# Antibody variants against a bacterial recombinase

The target recombinase sequence: MCSNRYKVKGEKGFQNKHIDDRVLYQTFINTFNVIIENKDYFMEKWKDGLKNEDVLVRYKSNQFIKIIEKAEAIKKFDVNLFLKLIEKLTVFEGEKIIVSLLDGTEIEVVIE

The starting antibody Fv, with each chain numbered sequentially: VH: QVQLQQSDAELVKPGASVKISCKASGYIFTNYAIHWVKQKPEQGLEWIGYIFPPDGHTKYNEKFKGKATLTADKSSSTAYMQLNSLTSEDSAVYFCKMGRFKYWGQGTTLTVSS VL: DIVMTQSQKFMSTSLGNRVSVTCKASQNVGNYLAWFQQKPGQSPKTLIYSASNRYSGVPDRFTGSGSGTDFTLTINNVQSEDLAEYFCQQQKYSPATFGGGTKLEIK

Structure prediction before any mutation:
């Protein structure tokens, strides 16, 4: 199972580098746990999204609410959650990654 | 290592305002809300509210609306709590906290005395 | 507001014993409960989050249990450094209220 590795170009470019599976997995774990840590904020944001004029935004907001409402922090990569939440990763020099969710939300993560 | 360094103790007169700072280091400041907690020996701990630094969104305990104002400066990784119209009931130790349960600042003692 | 009740304000025990600190919520808060330890003159330190998960660096002799309305912090093999006050906090509903605290004394 290696087909979900994302390689994304940021404004400064992605310099001859593939995202290691370990980096991908840990980046997602960190991203998901940032969402869980800030659950009150994200749930409020997505509940507002249920009122959006764009049907796709309403659909994604509803899906995110269902996923996160009863979720807890995770310790292991979950490909199902990744596919349901993540649009892309943008890798920058200096080990910064911007994770873009399917609703347009961006979360910064540092590569370890 | 994560650190939340709070500003020094304050001694102020009733009716004044004070602004307590909480400087964060060792983590991505914009990834976690900063919560504020009041501690008085006989009244225990009270949650004041939080600020989410990326967009400045705040949520307040209704008891502290009008009393406390939470702000954050992303460029300096610093959160602030301003307390207005101070009375002796505001004398307490105030803590900032990273997220719901992660790291606590060292506390800032506020004494309101006439 | 959800009232968090720690019915015992003071507890006394001996080294090596097992103690249980209880916390009761006035409404169902699911697993959204944290436990904090505050030693004299210090800021609080997180012990347990989400009712039962030990925070990083917390000894495994600290155990959180319960859900809904009834929660317990268990300290096995009590050590002298466990002299502290222990607080629960529900984190499901705003405002995120704390229990009144339980002071543990070591004989």
């Amino acid at each position: 199972m290696c087909s979900n590795r994302y390689k994304v170009k940021g404004e400064k470019g992605f310099q001859n580098k593939h995202i290691d599976d370990r980096v991908l997995y840990q980046t997602f774990i960190n991203t998901f746990n940032v969402i869980i840590e800030n659950k009150d904020y994200f749930m409020e944001k997505w509940k507002d999204g249920l009122k959006n004029e764009d049907v796709l935004v309403r659909y994604k907001s509803n899906q995110f609410i269902k996923i996160i409402e009863k979720a807890e922090a995770i310790k292991k990569f979950d490909v199902n959650l990744f596919l349901k939440l993540i649009e892309k990763l943008t890798v920058f020099e200096g080990e910064k990654i911007i994770v873009s969710l399917l609703d347009g939300t961006e979360i910064e993560v540092v590569i370890e | 290592q994560v650190q939340l360094q709070q500003s020094d103790a304050e001694l102020v007169k009733p009716g004044a305002s004070v602004k307590i700072s909480c400087k964060a280091s060792g983590y991505i400041f914009t990834n976690y809300a900063i919560h504020w907690v009041k501690q008085k020996p006989e009244q225990g701990l009270e949650w004041i509210g939080y600020i989410f630094p990326p967009d400045g969104h705040t949520k307040y305990n209704e008891k502290f609306k009008g009393k406390a104002t939470l702000t954050a400066d992303k460029s300096s990784s610093t959160a602030y709590m301003q307390l207005n119209s101070l009375t002796s009931e505001d004398s307490a130790v105030y803590f900032c906290k990273m997220g719901r349960f992660k790291y606590w600042g060292q506390g800032t003692t506020l004494t309101v005395s006439s | 507001d959800i009232v968090m009740t720690q019915s015992q304000k003071f507890m006394s025990t001996s080294l090596g014993n097992r103690v249980s600190v209880t916390c009761k919520a006035s409404q169902n808060v699911g697993n959204y409960l944290a436990w904090f330890q505050q030693k004299p003159g210090q800021s609080p330190k997180t012990l347990i989050y989400s009712a039962s998960n030990r925070y990083s660096g917390v000894p495994d002799r600290f155990t959180g249990s319960g859900s809904g309305t009834d929660f317990t912090l268990t300290i096995n093999n009590v050590q002298s450094e466990d002299l502290a006050e222990y607080f629960c906090q529900q984190q499901k509903y705003s405002p995120a209220t704390f229990g009144g605290g339980t002071k543990l004394e070591i004989k």

All structures and binding effects here are computed, not measured.

## Variant 1

Evaluate valine in place of heavy Phe52 with glutamate in place of light Tyr32: is predicted binding better, worse or equivalent to the starting template's?

Far worse. Heavy Phe52, in CDR-H2, packs against target Asn38 and Tyr41, while light Tyr32 hydrogen-bonds to target Lys39 and the Glu69 backbone. The variant has no reliable pose, and losing either ring could be responsible.

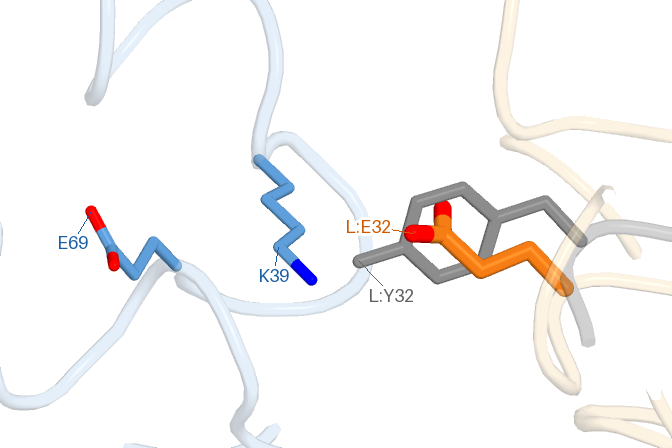
Glutamate in place of light Tyr32, near target Lys39 and Glu69, with the old side chain gray, the new one orange and target residues blue. Throughout, dashed lines are the polar contacts of just the one model drawn; the text counts only contacts that most of the models share.

## Variant 2

Is my colleague right that tyrosine in place of heavy Phe101, with lysine in place of light Ala96, weakens predicted binding?

No, it strengthens it, and this becomes the template. Either ring at heavy 101 rests against target Glu37. In CDR-L3, lysine forms a salt bridge with target Asp40 where alanine had no steady contact, plausibly contributing to the gain. Heavy Tyr50 also comes to lie against target Tyr41.

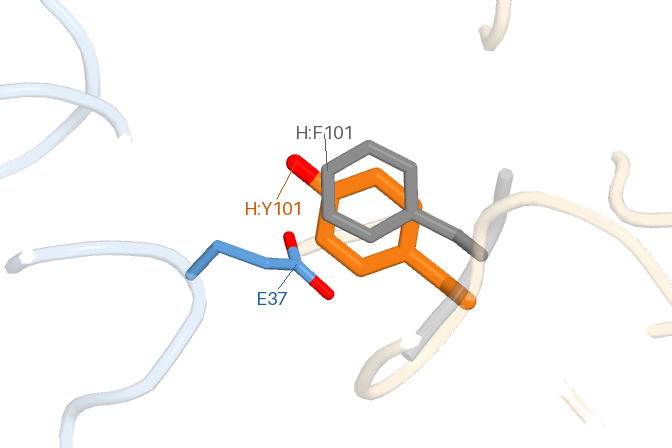
Tyrosine in place of heavy Phe101, beside target Glu37.

## Variant 3

Does leucine in place of heavy Asn31, with arginine in place of heavy Tyr50, give firmer predicted binding?

No, far weaker, with no dependable pose. In the template, Asn31 in CDR-H1 touches target Val34 and hydrogen-bonds to Asn38 and the Glu108 backbone. Leucine's side chain cannot hydrogen-bond, and arginine may poorly replace the ring lying against target Asp40 and Tyr41.

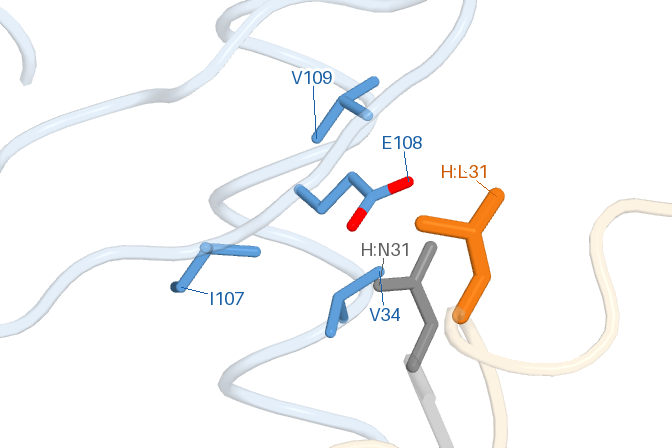
Leucine in place of heavy Asn31, near target Val34, Glu108 and Val109.

## Variant 4

How does the prediction rate glycine in place of heavy Arg100 with leucine in place of light Asn53?

About equivalent, so the template stays. Arg100's hydrogen bonds to target Ile36 and Glu37 vanish, as does light Asn53's faint contact with target Glu72. Heavy Tyr50 and light Asn31 also lose contacts, but a new salt bridge from heavy Lys102 to target Glu37 may compensate.

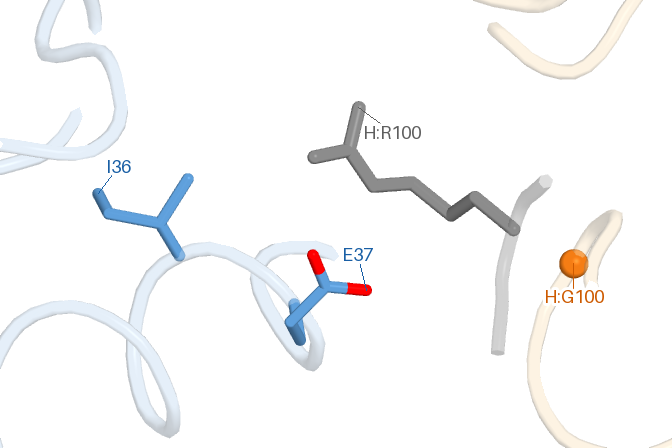
Glycine in place of heavy Arg100, near target Ile36 and Glu37.

## Variant 5

A colleague expects poorer binding from tyrosine in place of heavy His57 with asparagine in place of heavy Arg100. Does the model agree?

No, predicted binding improves, and both substitutions enter the template. Tyr57 keeps histidine's packing on target Tyr41, though not its hydrogen bond to Glu44. Asn100, in CDR-H3, gives up arginine's hydrogen bonds and only grazes target Glu37 and Asp40. These contacts do not explain the gain.

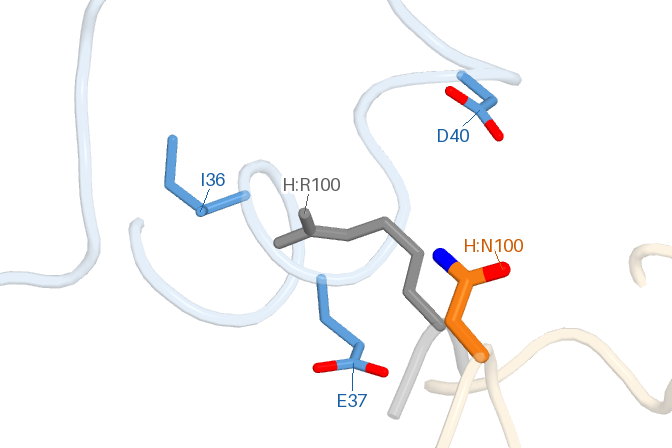
Asparagine in place of heavy Arg100, near target Ile36, Glu37 and Asp40.

## Variant 6

Is the target predicted to be held more firmly with isoleucine in place of heavy Asn31 and threonine in place of heavy Tyr32?

No, much less firmly, and the pose is uncertain. Isoleucine cannot reproduce asparagine's bond to the target Glu108 backbone, and threonine may be too short to cover target Glu37 as tyrosine does.

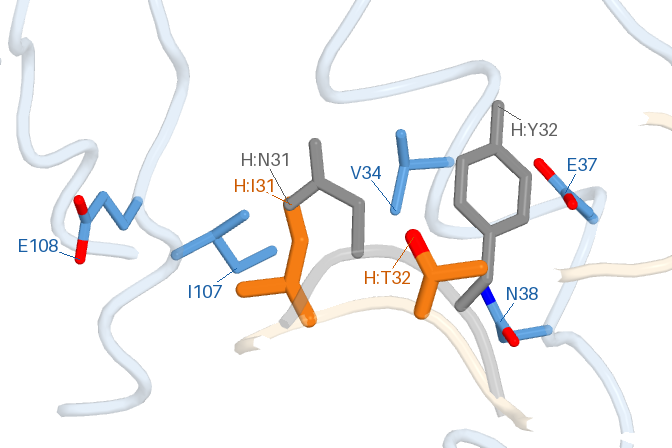
Isoleucine and threonine in place of heavy Asn31 and Tyr32, near target Val34, Glu37, Asn38 and Glu108.

## Variant 7

Evaluate glycine in place of heavy Asp55 with phenylalanine in place of light Tyr32: better, worse or equivalent in the model?

Far worse, with no trustworthy placement. Asp55 packs against and hydrogen-bonds to target Tyr41, whereas light Tyr32 now only brushes target Lys39 and Glu69. Removing the aspartate side chain seems the likelier cause, though it is not tested alone.

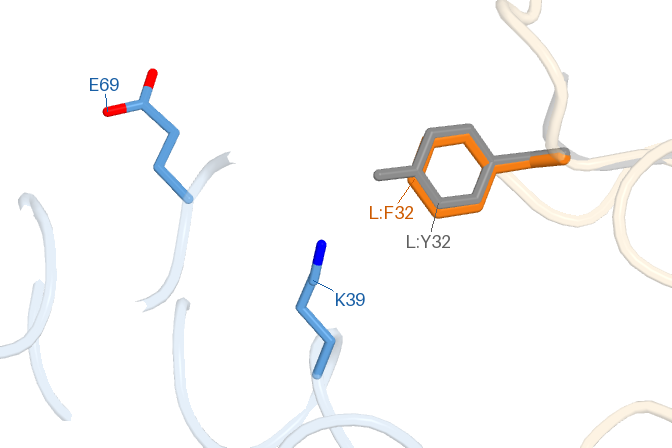
Phenylalanine in place of light Tyr32, laid onto the earlier design's pose near target Lys39 and Glu69.

## Variant 8

Is it true that histidine in place of heavy Thr30, with lysine in place of heavy Asn100, lowers predicted affinity?

Yes, it does. Histidine packs against target Glu108, which threonine hardly reaches. Lysine, like asparagine, makes only glancing contacts, here with target Ile36, Glu37 and Lys39. Repulsion from Lys39 is conceivable, but arginine is tolerated here earlier, so the decline remains unexplained.

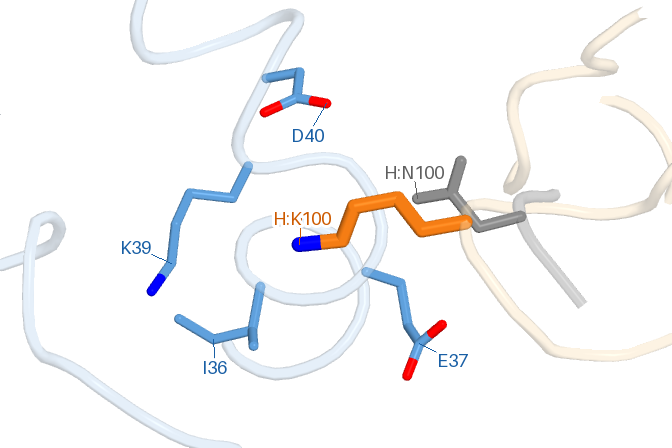
Lysine in place of heavy Asn100, near target Ile36, Glu37, Lys39 and Asp40.

## Variant 9

I'm curious: does leucine in place of both heavy Phe52 and heavy Asn100 tighten predicted binding?

No, it loosens it greatly, leaving no credible pose. Asn100 has little contact to lose, but Phe52 now packs against target Asn38, Tyr41 and Phe42. Leucine is hydrophobic too, yet probably lacks the flat face this aromatic patch suits.

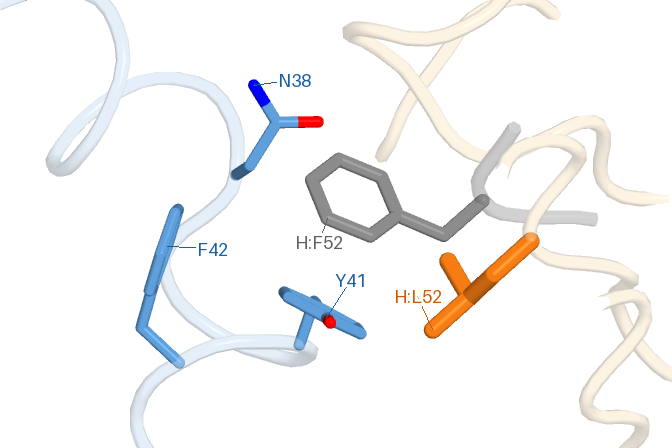
Leucine in place of heavy Phe52, near target Asn38, Tyr41 and Phe42.

## Variant 10

Is glycine in place of heavy Lys59, with asparagine in place of heavy Gly99, computed to be better, worse or equivalent?

Far worse. Asn99 hydrogen-bonds to target Glu37, which glycine only skims, and heavy Tyr57 gains packing on target Glu44. However, Lys59's salt bridge to Glu44 disappears. That loss, or strain from replacing a flexible CDR-H3 glycine, may outweigh the additions.

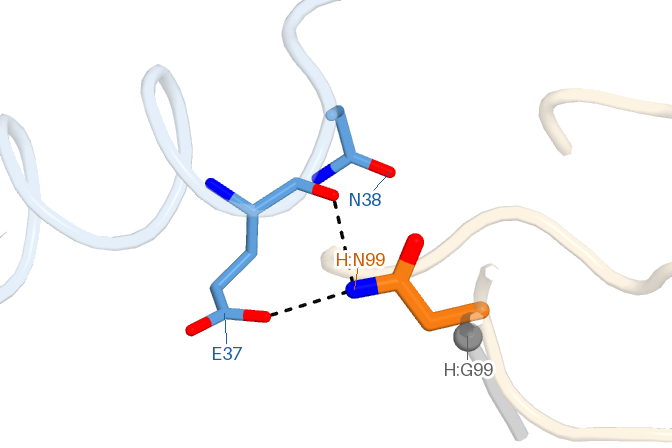
Asparagine in place of heavy Gly99, near target Glu37 and Asn38.

## Variant 11

My colleague thinks proline in place of heavy Phe52, with leucine in place of heavy Tyr101, binds more poorly. What is predicted?

Your colleague is right, by a wide predicted margin. Proline retains target Tyr41 but loses Asn38 and Phe42, and heavy Asp55 stops packing on Tyr41. Leu101 sits closer against target Glu37 than tyrosine does, and hydrogen bonds appear elsewhere, apparently without making up the loss.

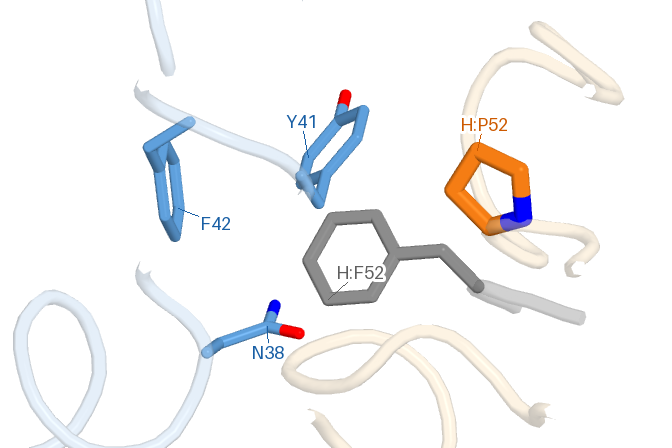
Proline in place of heavy Phe52, near target Asn38, Tyr41 and Phe42.

## Variant 12

Would glycine in place of heavy Tyr57, with leucine in place of light Asn31, firm up the modelled complex?

No, it weakens considerably. Glycine scarcely meets target Tyr41, and leucine drops a marginal contact with target Glu72. Heavy Ile28 and Asn31 also lose contacts with the target strand at Val109 and Glu108. Removing the ring from Tyr41 is a plausible cause.

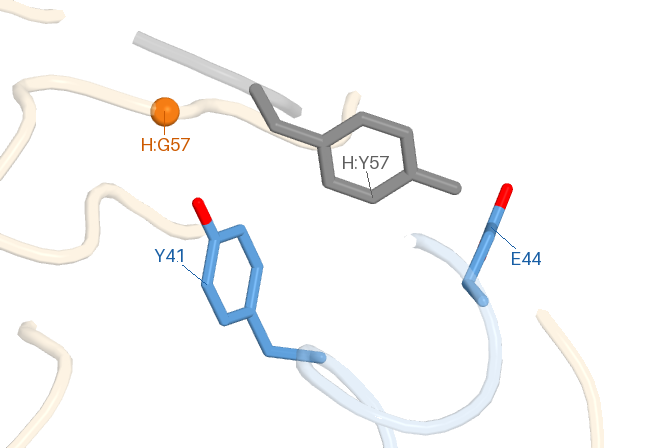
Glycine in place of heavy Tyr57, near target Tyr41 and Glu44.

## Variant 13

Evaluate serine in place of both heavy Asn31 and heavy Asp55: which way does predicted binding move, if at all?

Sharply down. Ser55 preserves aspartate's packing and hydrogen bond with target Tyr41. Ser31 keeps its backbone bond to target Asn38 but loses Val34 and Glu108, suggesting that position 31 needs more reach.

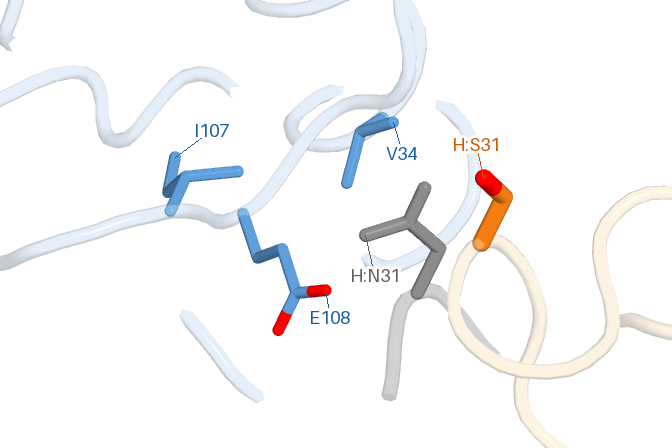
Serine in place of heavy Asn31, near target Val34, Ile107 and Glu108.

## Variant 14

Is a colleague correct to expect weaker binding from serine in place of heavy Phe52 with phenylalanine in place of heavy Tyr57?

Yes, predicted binding is far weaker, and no convincing pose emerges. Phenylalanine keeps a ring that could meet target Tyr41, so suspicion falls on serine, probably too small to span target Asn38, Tyr41 and Phe42.

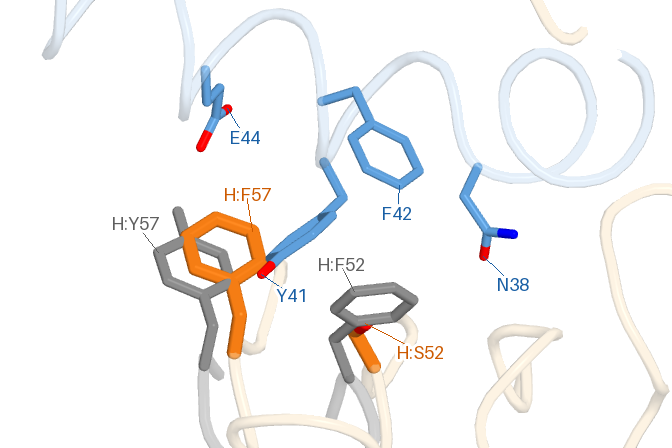
Serine and phenylalanine in place of heavy Phe52 and Tyr57, near target Asn38, Tyr41, Phe42 and Glu44.

## Variant 15

Does tyrosine in place of both heavy Asn31 and heavy Phe52 leave the target more firmly bound in the model?

Yes, more firmly, and this becomes the template. Tyr52 keeps phenylalanine's packing partners. Tyr31 retains target Val34 and Asn38, adds packing on Val109 and hydrogen-bonds to the Val110 backbone instead of Glu108's. Heavy Ile28 leaves Val109, while heavy Lys102 gains a salt bridge to target Glu37 and light Tyr32 bonds to the Glu69 backbone. Tyr31's reach may help, though neither substitution is isolated.

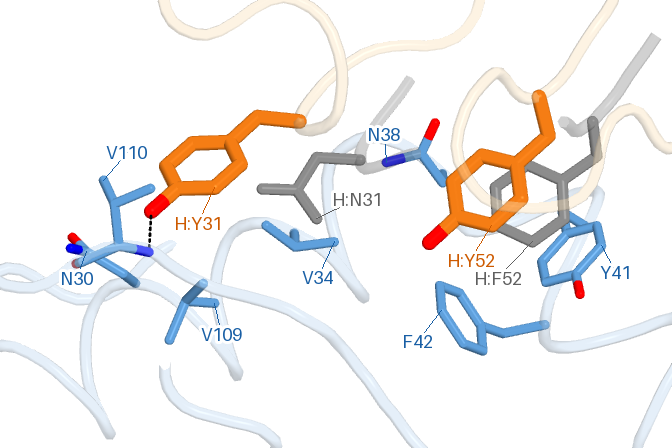
Tyrosine in place of heavy Asn31 and Phe52, near target Val34, Asn38, Tyr41, Phe42, Val109 and Val110.

## Variant 16

Evaluate phenylalanine in place of heavy Tyr31 with leucine in place of heavy Tyr57: a better, worse or equivalent predicted binder?

Far worse. Both retain their packing, and Phe31 even adds target Asn30. But the hydrogen bonds to the target Val110 backbone and to Glu44, which Tyr57 makes in this template, are gone. One or both hydroxyls probably matter.

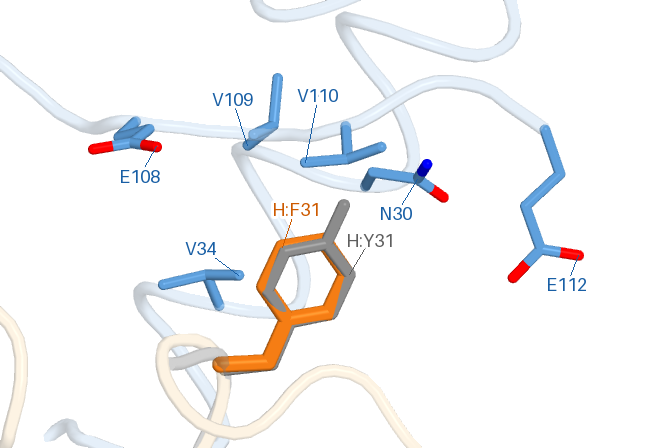
Phenylalanine in place of heavy Tyr31, near target Asn30, Val34, Val109 and Val110.

## What the predictions favor

The best design is variant 15, with a confidently modelled interface and far better predicted binding than the start: VH: QVQLQQSDAELVKPGASVKISCKASGYIFTYYAIHWVKQKPEQGLEWIGYIYPPDGYTKYNEKFKGKATLTADKSSSTAYMQLNSLTSEDSAVYFCKMGNYKYWGQGTTLTVSS VL: DIVMTQSQKFMSTSLGNRVSVTCKASQNVGNYLAWFQQKPGQSPKTLIYSASNRYSGVPDRFTGSGSGTDFTLTINNVQSEDLAEYFCQQQKYSPKTFGGGTKLEIK

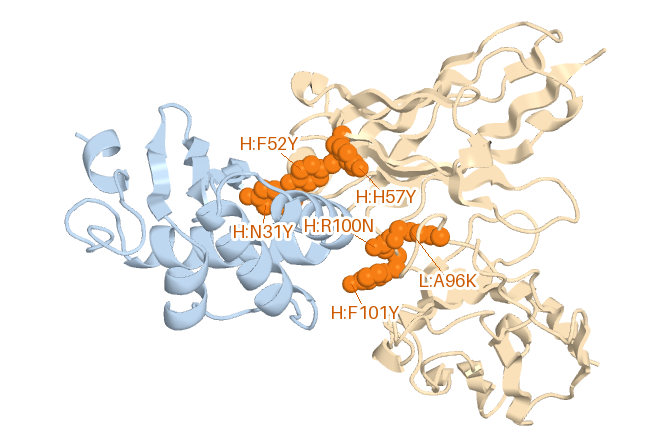
The final complex, target pale blue and binder pale orange, with side chains that differ from the start as orange spheres.

Because substitutions come in pairs, individual preferences are inferences. The predictions favor aromatic rings at heavy 50, 52 and 57 around target Tyr41, with a small hydrogen-bonding partner at heavy 55. At heavy 31 they favor tyrosine, which spans target Val34 and Val109 and bonds to the Val110 backbone. Lysines at heavy 59, heavy 102 and light 96 complement target Glu44, Glu37 and Asp40, respectively. Heavy Tyr32 covers Glu37, and light Tyr32 bonds to the Glu69 backbone, while heavy 100 appears not to need its arginine.

They disfavor nonaromatic residues at heavy 52, short or purely hydrophobic side chains at heavy 31, leucine at heavy 57, and glycine at heavy 55, 57 or 59.